# Binder mutations against a Pasteurellaceae putative zinc-finger domain-containing protein

Target sequence: MLNCKETTELISLSCEQKLNFKQQLQLKLHLMICPRCRGFARNAQKVDKLMKAFSSRTESSTLE

Starting binder: HLLVRMLLAILKLILSLVRNLAPFLSPSERKSIKKDIKRLFKEVDKAESVKDIDKIVRKIDRMLNKYDPDAMAEAMRFFKRFKRIYEKWKKANN

Predicted complex (target, then binder):
């Protein structure tokens, strides 16, 4: 089972690349039992989403 | 607008990371980081210009480098991504 540090590393990685099945399972298991890591995951997804939206908007503007 | 929202989200991310990794940080480090983050939230709320944003970005960079790099690594990854996007945006607007 992952510890909290390993879980935060895996959450961060998931924003940059697709996790393999083993990584996804390990992440899911830890998130089921750890509210702190669930909170971090939520915040990371929010940051990732905002950055992608901003990049997409800027690139679209520029290319038009 | 979007820049301010991204900065607020990054500060929230750092705060949640500090809480998540509390056993890996000393009590004085946790206190100092939380104080720095609270101050930065106020600075973001007051930011009105690119100059203000630049100052905040430098302060976040300093904060993340001040503490144990292993503890701050994931926050630094997201922050480096933000910095790349922000610098690109600044060039596009000049």
């Amino acid at each position: 089972m992952l510890n909290c540090k390993e879980t935060t590393e895996l959450i961060s990685l998931s924003c940059e690349q697709k996790l393999n099945f083993k990584q996804q399972l390990q992440l899911k298991l830890h998130l089921m039992i750890c509210p702190r890591c669930r909170g971090f995951a939520r915040n990371a997804q929010k940051v990732d989403k905002l950055m992608k939206a901003f990049s997409s908007r800027t690139e679209s503007s520029t290319l038009e | 607008h979007l820049l301010v929202r991204m900065l607020l989200a990054i500060l929230k991310l750092i705060l949640s990371l500090v809480r998540n990794l509390a056993p890996f940080l000393s009590p004085s480090e946790r206190k100092s980081i939380k104080k720095d983050i609270k101050r930065l939230f106020k600075e973001v709320d007051k930011a009105e210009s690119v100059k203000d944003i630049d100052k905040i970005v430098r302060k976040i960079d300093r904060m993340l480098n001040k503490y144990d790099p292993d503890a701050m690594a994931e926050a630094m990854r997201f922050f480096k991504r933000f910095k790349r996007i922000y610098e690109k945006w600044k060039k596009a607007n000049n």

Nothing was measured in a lab, so all structures and mutation effects here are computational predictions.

## Candidate 1: K12Q, L13Q, R77N

In binder helix 1, Lys12 lay near the target's like-charged Lys46, and Leu13 touched target Phe40, Asn43, Ala44 and Val47. Arg77, in helix 4, formed a salt bridge with target Glu16. The mutant was predicted to bind less avidly than the starting reference. Gln13 hydrogen-bonded to the target backbone but left Val47, and Asn77 lost the bridge. Those losses probably outweighed any relief of repulsion.

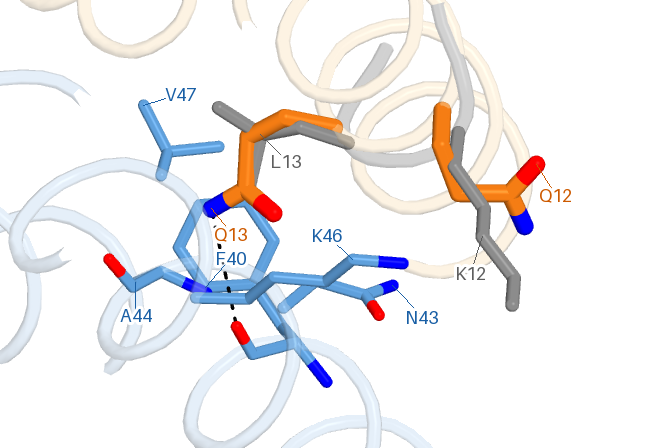
L13Q and K12Q near target Phe40, Asn43, Lys46 and Val47, with old side chains gray, new ones orange and target residues blue. These views use one predicted model apiece and draw its polar contacts as dashes; the text goes by what most predictions agree on, which may be fewer bonds.

## Candidate 2: M6F, R19E, F82H

Binder Met6, in helix 1, rested on target Leu50, Met51 and Phe54, while Arg19 grazed target Arg36 and Phe82 grazed target Met51. After these mutations, predicted affinity was far lower. The binder could not be placed reliably, leaving no new contacts to explain the result.

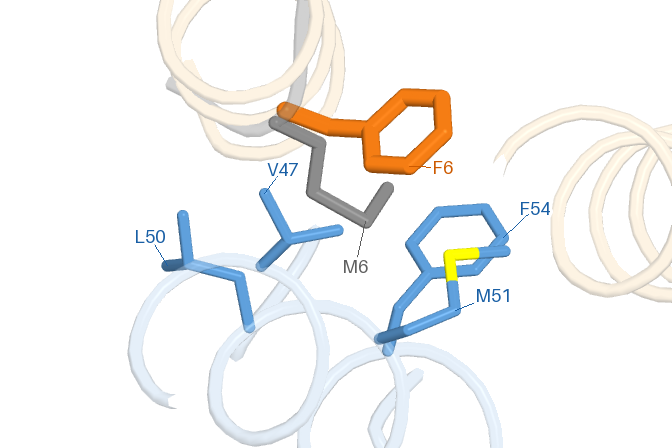
M6F beside target Leu50, Met51 and Phe54.

## Candidate 3: M6L, L21M, I85L

Binder Met6 and Ile85, from helices 1 and 4, shared target Met51 and Phe54, and Leu21 touched target Lys5. The predicted verdict was a gain, making this the reference. Leu6 kept the methionine's partners, Met21 added target Thr8 and Leu85 added target Ser55. Together, these conservative swaps may have improved the fit while staying hydrophobic.

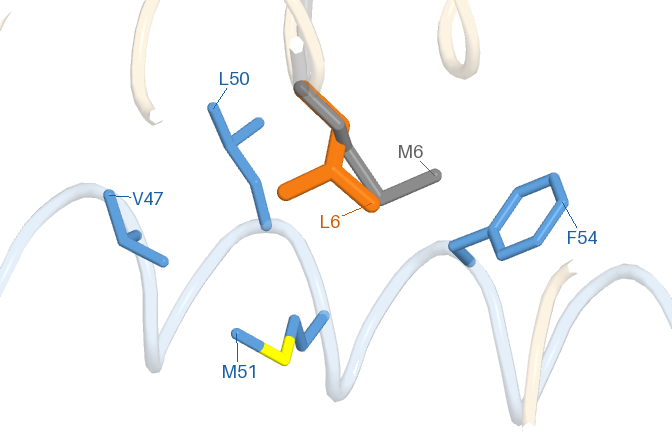
M6L beside target Leu50, Met51 and Phe54.

## Candidate 4: S16K, L85F

Binder Ser16 touched target Phe40 and hydrogen-bonded to Asn43, while Leu85 met target Met51, Phe54 and Ser55. Modelling suggested poorer binding than the reference. Lys16 lay along target Gly39, Phe40 and Asn43 without the hydrogen bond, and Phe85 found no new partners. The lost bond or the added bulk could have been responsible.

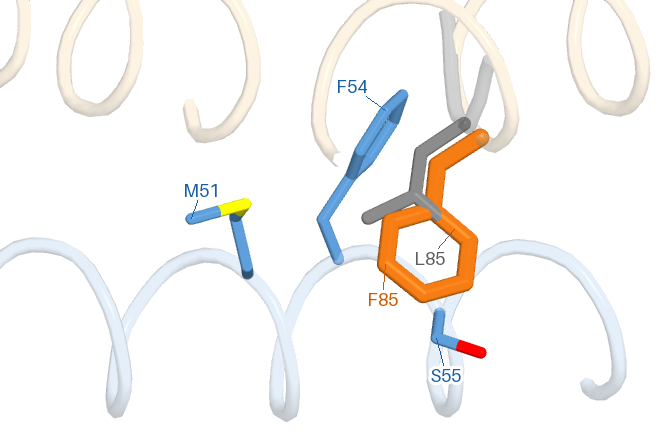
L85F beside target Met51, Phe54 and Ser55.

## Candidate 5: M21E, R81F

Binder Met21 touched target Lys5 and Thr8, and Arg81, in helix 4, paired with target Asp48 while leaning on Met51. Introducing the mutations decreased predicted affinity. Glu21 formed a salt bridge with target Arg36, but Phe81 kept only Met51, and hydrogen bonds to target Thr8, Ser12 and Asn43 disappeared elsewhere. The new charge pair apparently could not compensate.

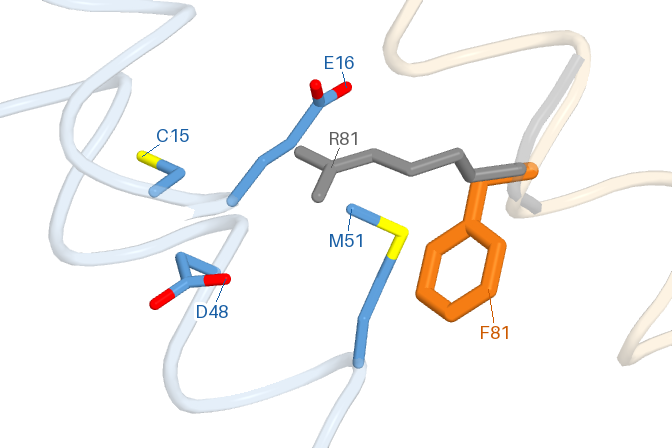
R81F near target Asp48 and Met51.

## Candidate 6: H1R, L2Y, N20W

At the binder's N-terminus, His1 touched target Glu64, and Leu2 met target Ala53, Phe54 and Arg57. Asn20 hydrogen-bonded to target Thr8 and touched Arg36 and Cys37. The complex was predicted to form far less readily than the reference's. Arg1 had no stable partner, Tyr2 kept only Arg57, and Trp20 lay on target Arg36, Gly39 and Phe40 without a hydrogen bond. Bulky rings may have unsettled both ends of helix 1.

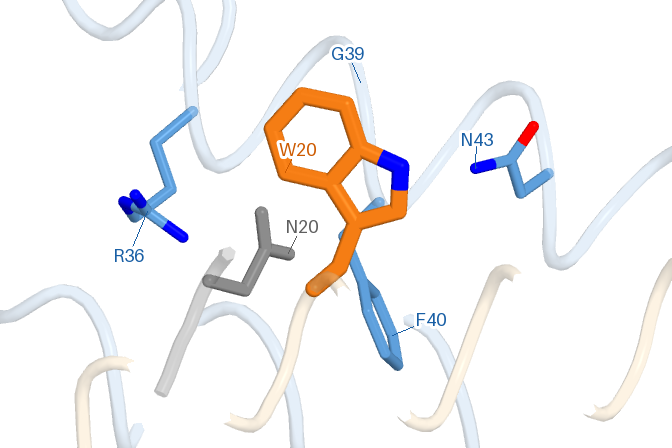
N20W near target Arg36, Gly39 and Phe40, with the old binder overlaid on the new pose.

## Candidate 7: F78Q

Binder Phe78, in helix 4, sat against target Ser12, Cys15, Ala44 and Met51. The mutant was expected to bind less avidly than the reference. Gln78 only skimmed target Ser12, Cys15, Val47 and Met51. As the sole mutation, it suggested that this largely nonpolar pocket needed the ring's broad hydrophobic surface, which a flexible amide could not supply.

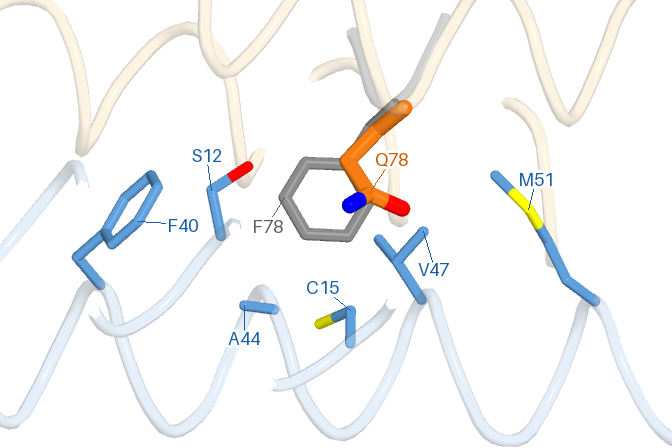
F78Q among target Ser12, Cys15, Ala44, Val47 and Met51.

## Candidate 8: N20Q

Binder Asn20, late in helix 1, hydrogen-bonded to target Thr8 and touched Arg36 and Cys37. After N20Q, predicted affinity was higher, and this became the reference. Gln20 hydrogen-bonded to target Asn43 and the Gly39 backbone while resting on Phe40. The pose shifted: binder Leu2 lost its packing, Leu7 reached target Phe54, and Ile10 met target Leu50 and Met51. The extra methylene probably let the amide reach better partners and reseat the helix.

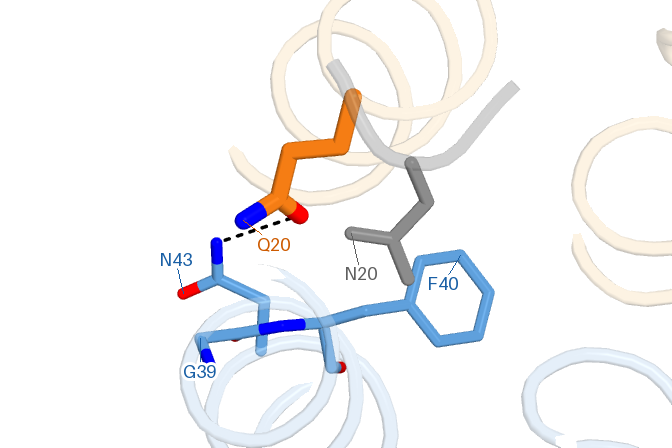
N20Q near target Gly39, Phe40 and Asn43, with the old binder overlaid on the new pose.

## Candidate 9: L2I, L17F

Binder Leu2 now only grazed target Arg57, whereas Leu17 nestled among target Phe40, Asn43, Ala44 and Val47. The predicted verdict was a large loss against the reference. Ile2 engaged target Phe54 and Arg57, but Phe17 touched only target Thr8 and Phe40, and binder Gln20 lost its bond to Asn43. The ring was plausibly too large for the leucine's niche.

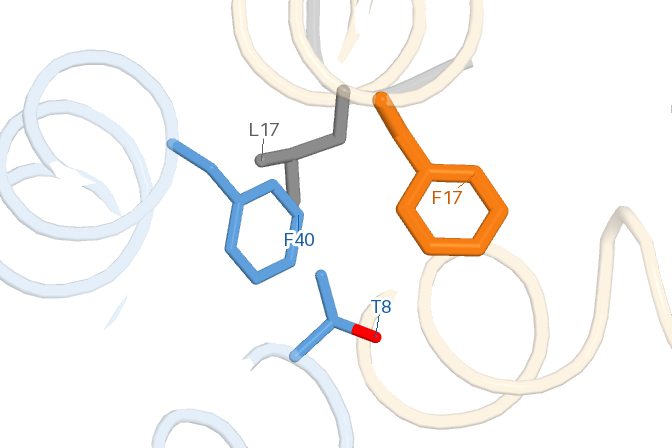
L17F near target Thr8 and Phe40, with the old binder overlaid on the new pose.

## Candidate 10: A71M, R81W, L85I

Along binder helix 4, Ala71 brushed target Lys5, Arg81 paired with target Asp48, and Leu85 lay on target Met51 and Phe54. Modelling suggested poorer binding than the reference. Met71 engaged Lys5, Ile85 kept the same partners, and Trp81 covered target Asp48, Met51 and Lys52. As with R81F, a ring had replaced the salt bridge, hinting that Asp48 favored a positive partner.

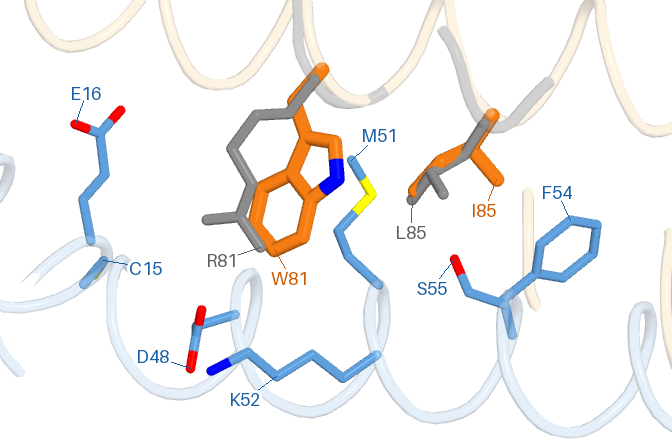
R81W and L85I near target Asp48, Met51, Lys52 and Phe54.

## Candidate 11: L7N, I14V, F24M

In binder helix 1, Leu7 touched target Phe54, Ile14 grazed target Val47, and Phe24 covered target Cys4 and Lys5. Introducing the mutations decreased predicted affinity relative to the reference. Asn7 and Val14 kept the same neighbors, while Met24 lost Cys4. Reduced hydrophobic surface was a likely cause, including a polar amide now facing Phe54.

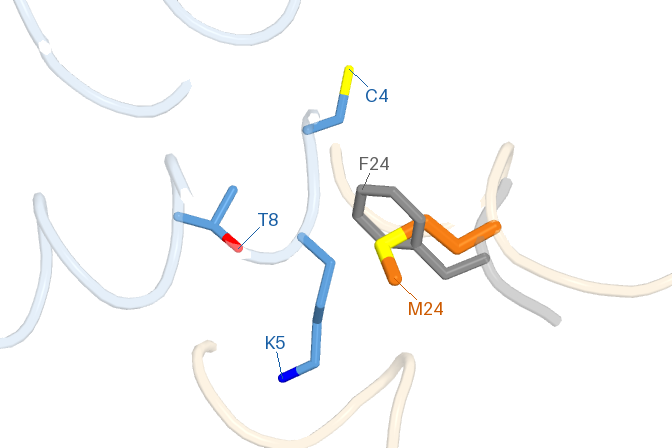
F24M beside target Cys4, Lys5 and Thr8.

## Candidate 12: L6Y, A9S, I10F

Binder Leu6 touched target Leu50 and Phe54, Ala9 brushed Leu50, and Ile10 met Leu50 and Met51. The complex was predicted to form far less readily than the reference's. Ser9 changed little, yet Tyr6 hydrogen-bonded to the target backbone and Phe10 spread onto target Val47 and Phe54. Binder Trp89 lost target Thr58. The richer contacts did not explain the drop, though neighboring rings may have crowded this patch.

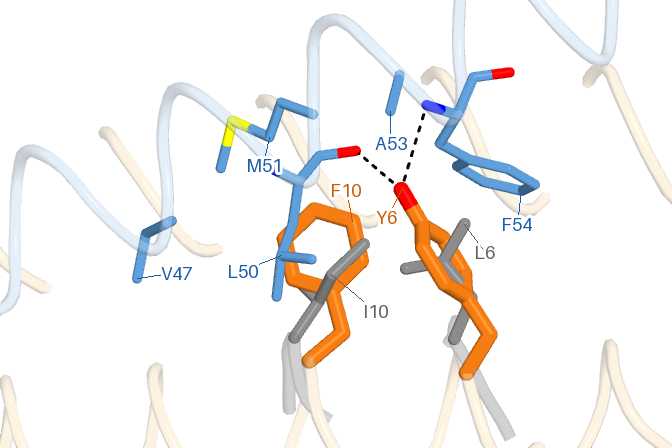
I10F and L6Y against target Val47, Leu50, Met51 and Phe54.

## Candidate 13: L6M, I10A, E74Q

Binder Leu6 and Ile10 lay on the target's Leu50, Met51 and Phe54 patch. Glu74, in helix 4, paired with target Lys5 and touched Thr8, Ser12 and the like-charged Glu9. The mutant was predicted to bind more avidly and became the reference. Met6 extended to target Ala53 and Arg57, Ala10 kept only Leu50, and Gln74 traded the salt bridge for a hydrogen bond to Ser12. Less repulsion or more room at position 10 may have helped.

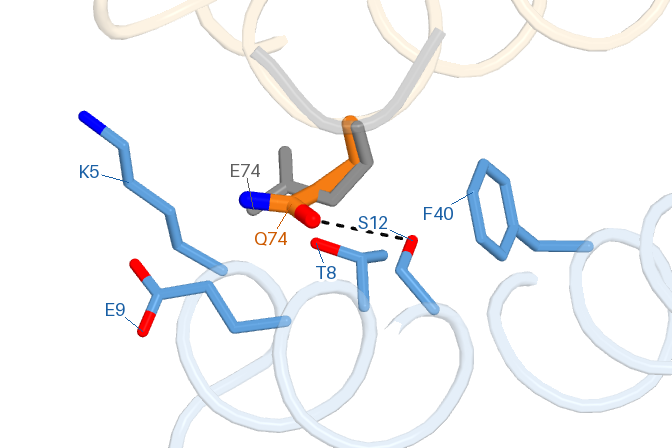
E74Q among target Lys5, Thr8, Glu9 and Ser12.

## Candidate 14: I14Y, Q74T, F82V

Binder Ile14 touched target Val47, and Phe82 touched target Met51. Gln74 lay along target Thr8 and Glu9, hydrogen-bonding to Ser12. After the mutations, predicted affinity was far below the reference's. Tyr14 only skimmed Val47, Val82 retained Met51, and Thr74 touched just target Thr8 and Phe40. Threonine was probably too short to reach Ser12, although the other mutations could also have hurt.

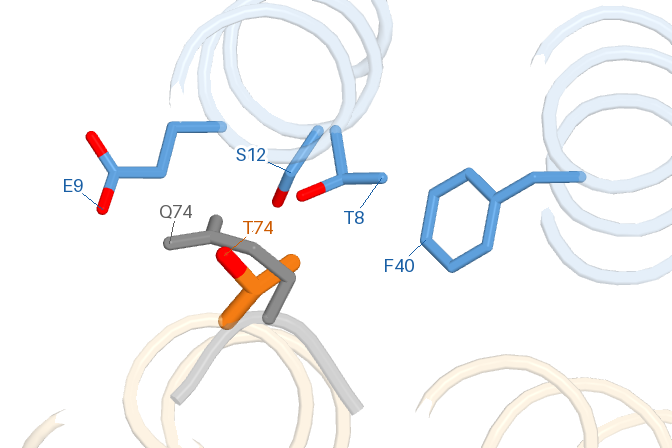
Q74T among target Thr8, Glu9, Ser12 and Phe40.

## Candidate 15: L3M, L17I

In binder helix 1, Leu3 touched target Phe54 and Thr58, and Leu17 met target Phe40, Asn43 and Ala44. The predicted verdict was a gain, making this the reference. Met3 lay on target Phe54 and Arg57, Ile17 kept Phe40 and Asn43, and binder Gln74 and Arg77 gained packing on target Phe40 and Ser12, respectively. Helix 4 may have settled closer, but neither mutation could be credited alone.

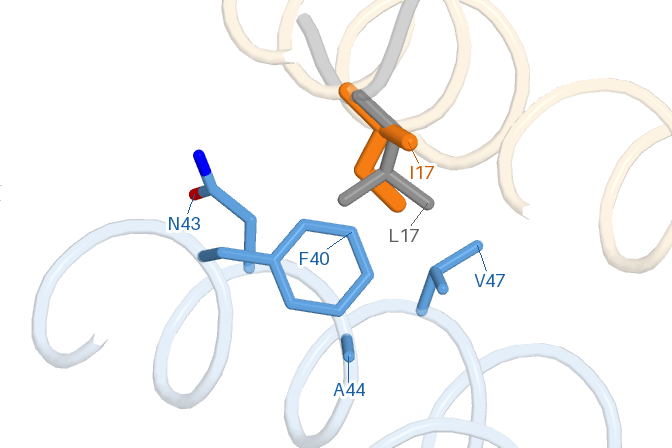
L17I near target Phe40, Asn43 and Ala44.

## Candidate 16: D70W, F82I

In binder helix 4, Asp70 formed a salt bridge with target Lys5, and Phe82 grazed target Met51. Modelling suggested much poorer binding, so the reference stood. Ile82 engaged Met51, while Trp70 touched Lys5 without the charge pairing and binder Phe24 moved from Lys5 to target Arg36. The lost bridge was one plausible cause. Phe82 may also have supported the binder's fold, since every candidate replacing it fared much worse.

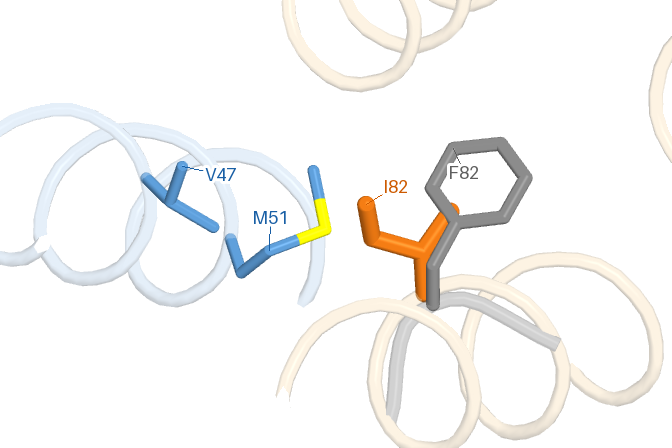
F82I near target Val47 and Met51.

## The resulting binder

Candidate 15 was the best overall, predicted to bind far better than the start, with a confidently modelled interface. It carried L3M, I10A, L17I, N20Q, L21M, E74Q and I85L, with position 6 back at methionine.

Final binder: HLMVRMLLAALKLILSIVRQMAPFLSPSERKSIKKDIKRLFKEVDKAESVKDIDKIVRKIDRMLNKYDPDAMAQAMRFFKRFKRLYEKWKKANN

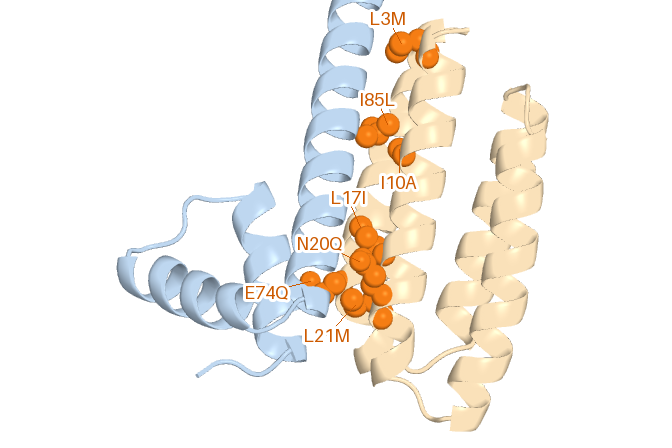
The whole final complex, with the target pale blue, the binder pale orange and side chains differing from the start as orange spheres.

## What the predictions favored

The target's hydrophobic stretch from Phe40 to Phe54 favored mostly aliphatic partners: methionine at binder position 3, methionine or leucine at 6, leucine at 7, 13 and 85, alanine at 10 and isoleucine at 17. The existing rings of binder Phe24, Phe78 and Trp89 covered target Cys4, the Cys15 and Ala44 pocket, and Phe54, respectively.

Polar sites favored binder Gln20 for target Gly39 and Asn43, and neutral Gln74 for target Ser12 beside Glu9. Binder Asp70, Arg77 and Arg81 supplied opposite charges to target Lys5, Glu16 and Asp48.

Only Gln20 and Phe78 were supported by single mutations, so the other preferences were less certain. The predictions argued against new aromatic rings at binder positions 6, 10, 14, 17 and 20, polar replacements at 7, 13 and 78, replacing Phe82, and trading those salt bridges for bulk.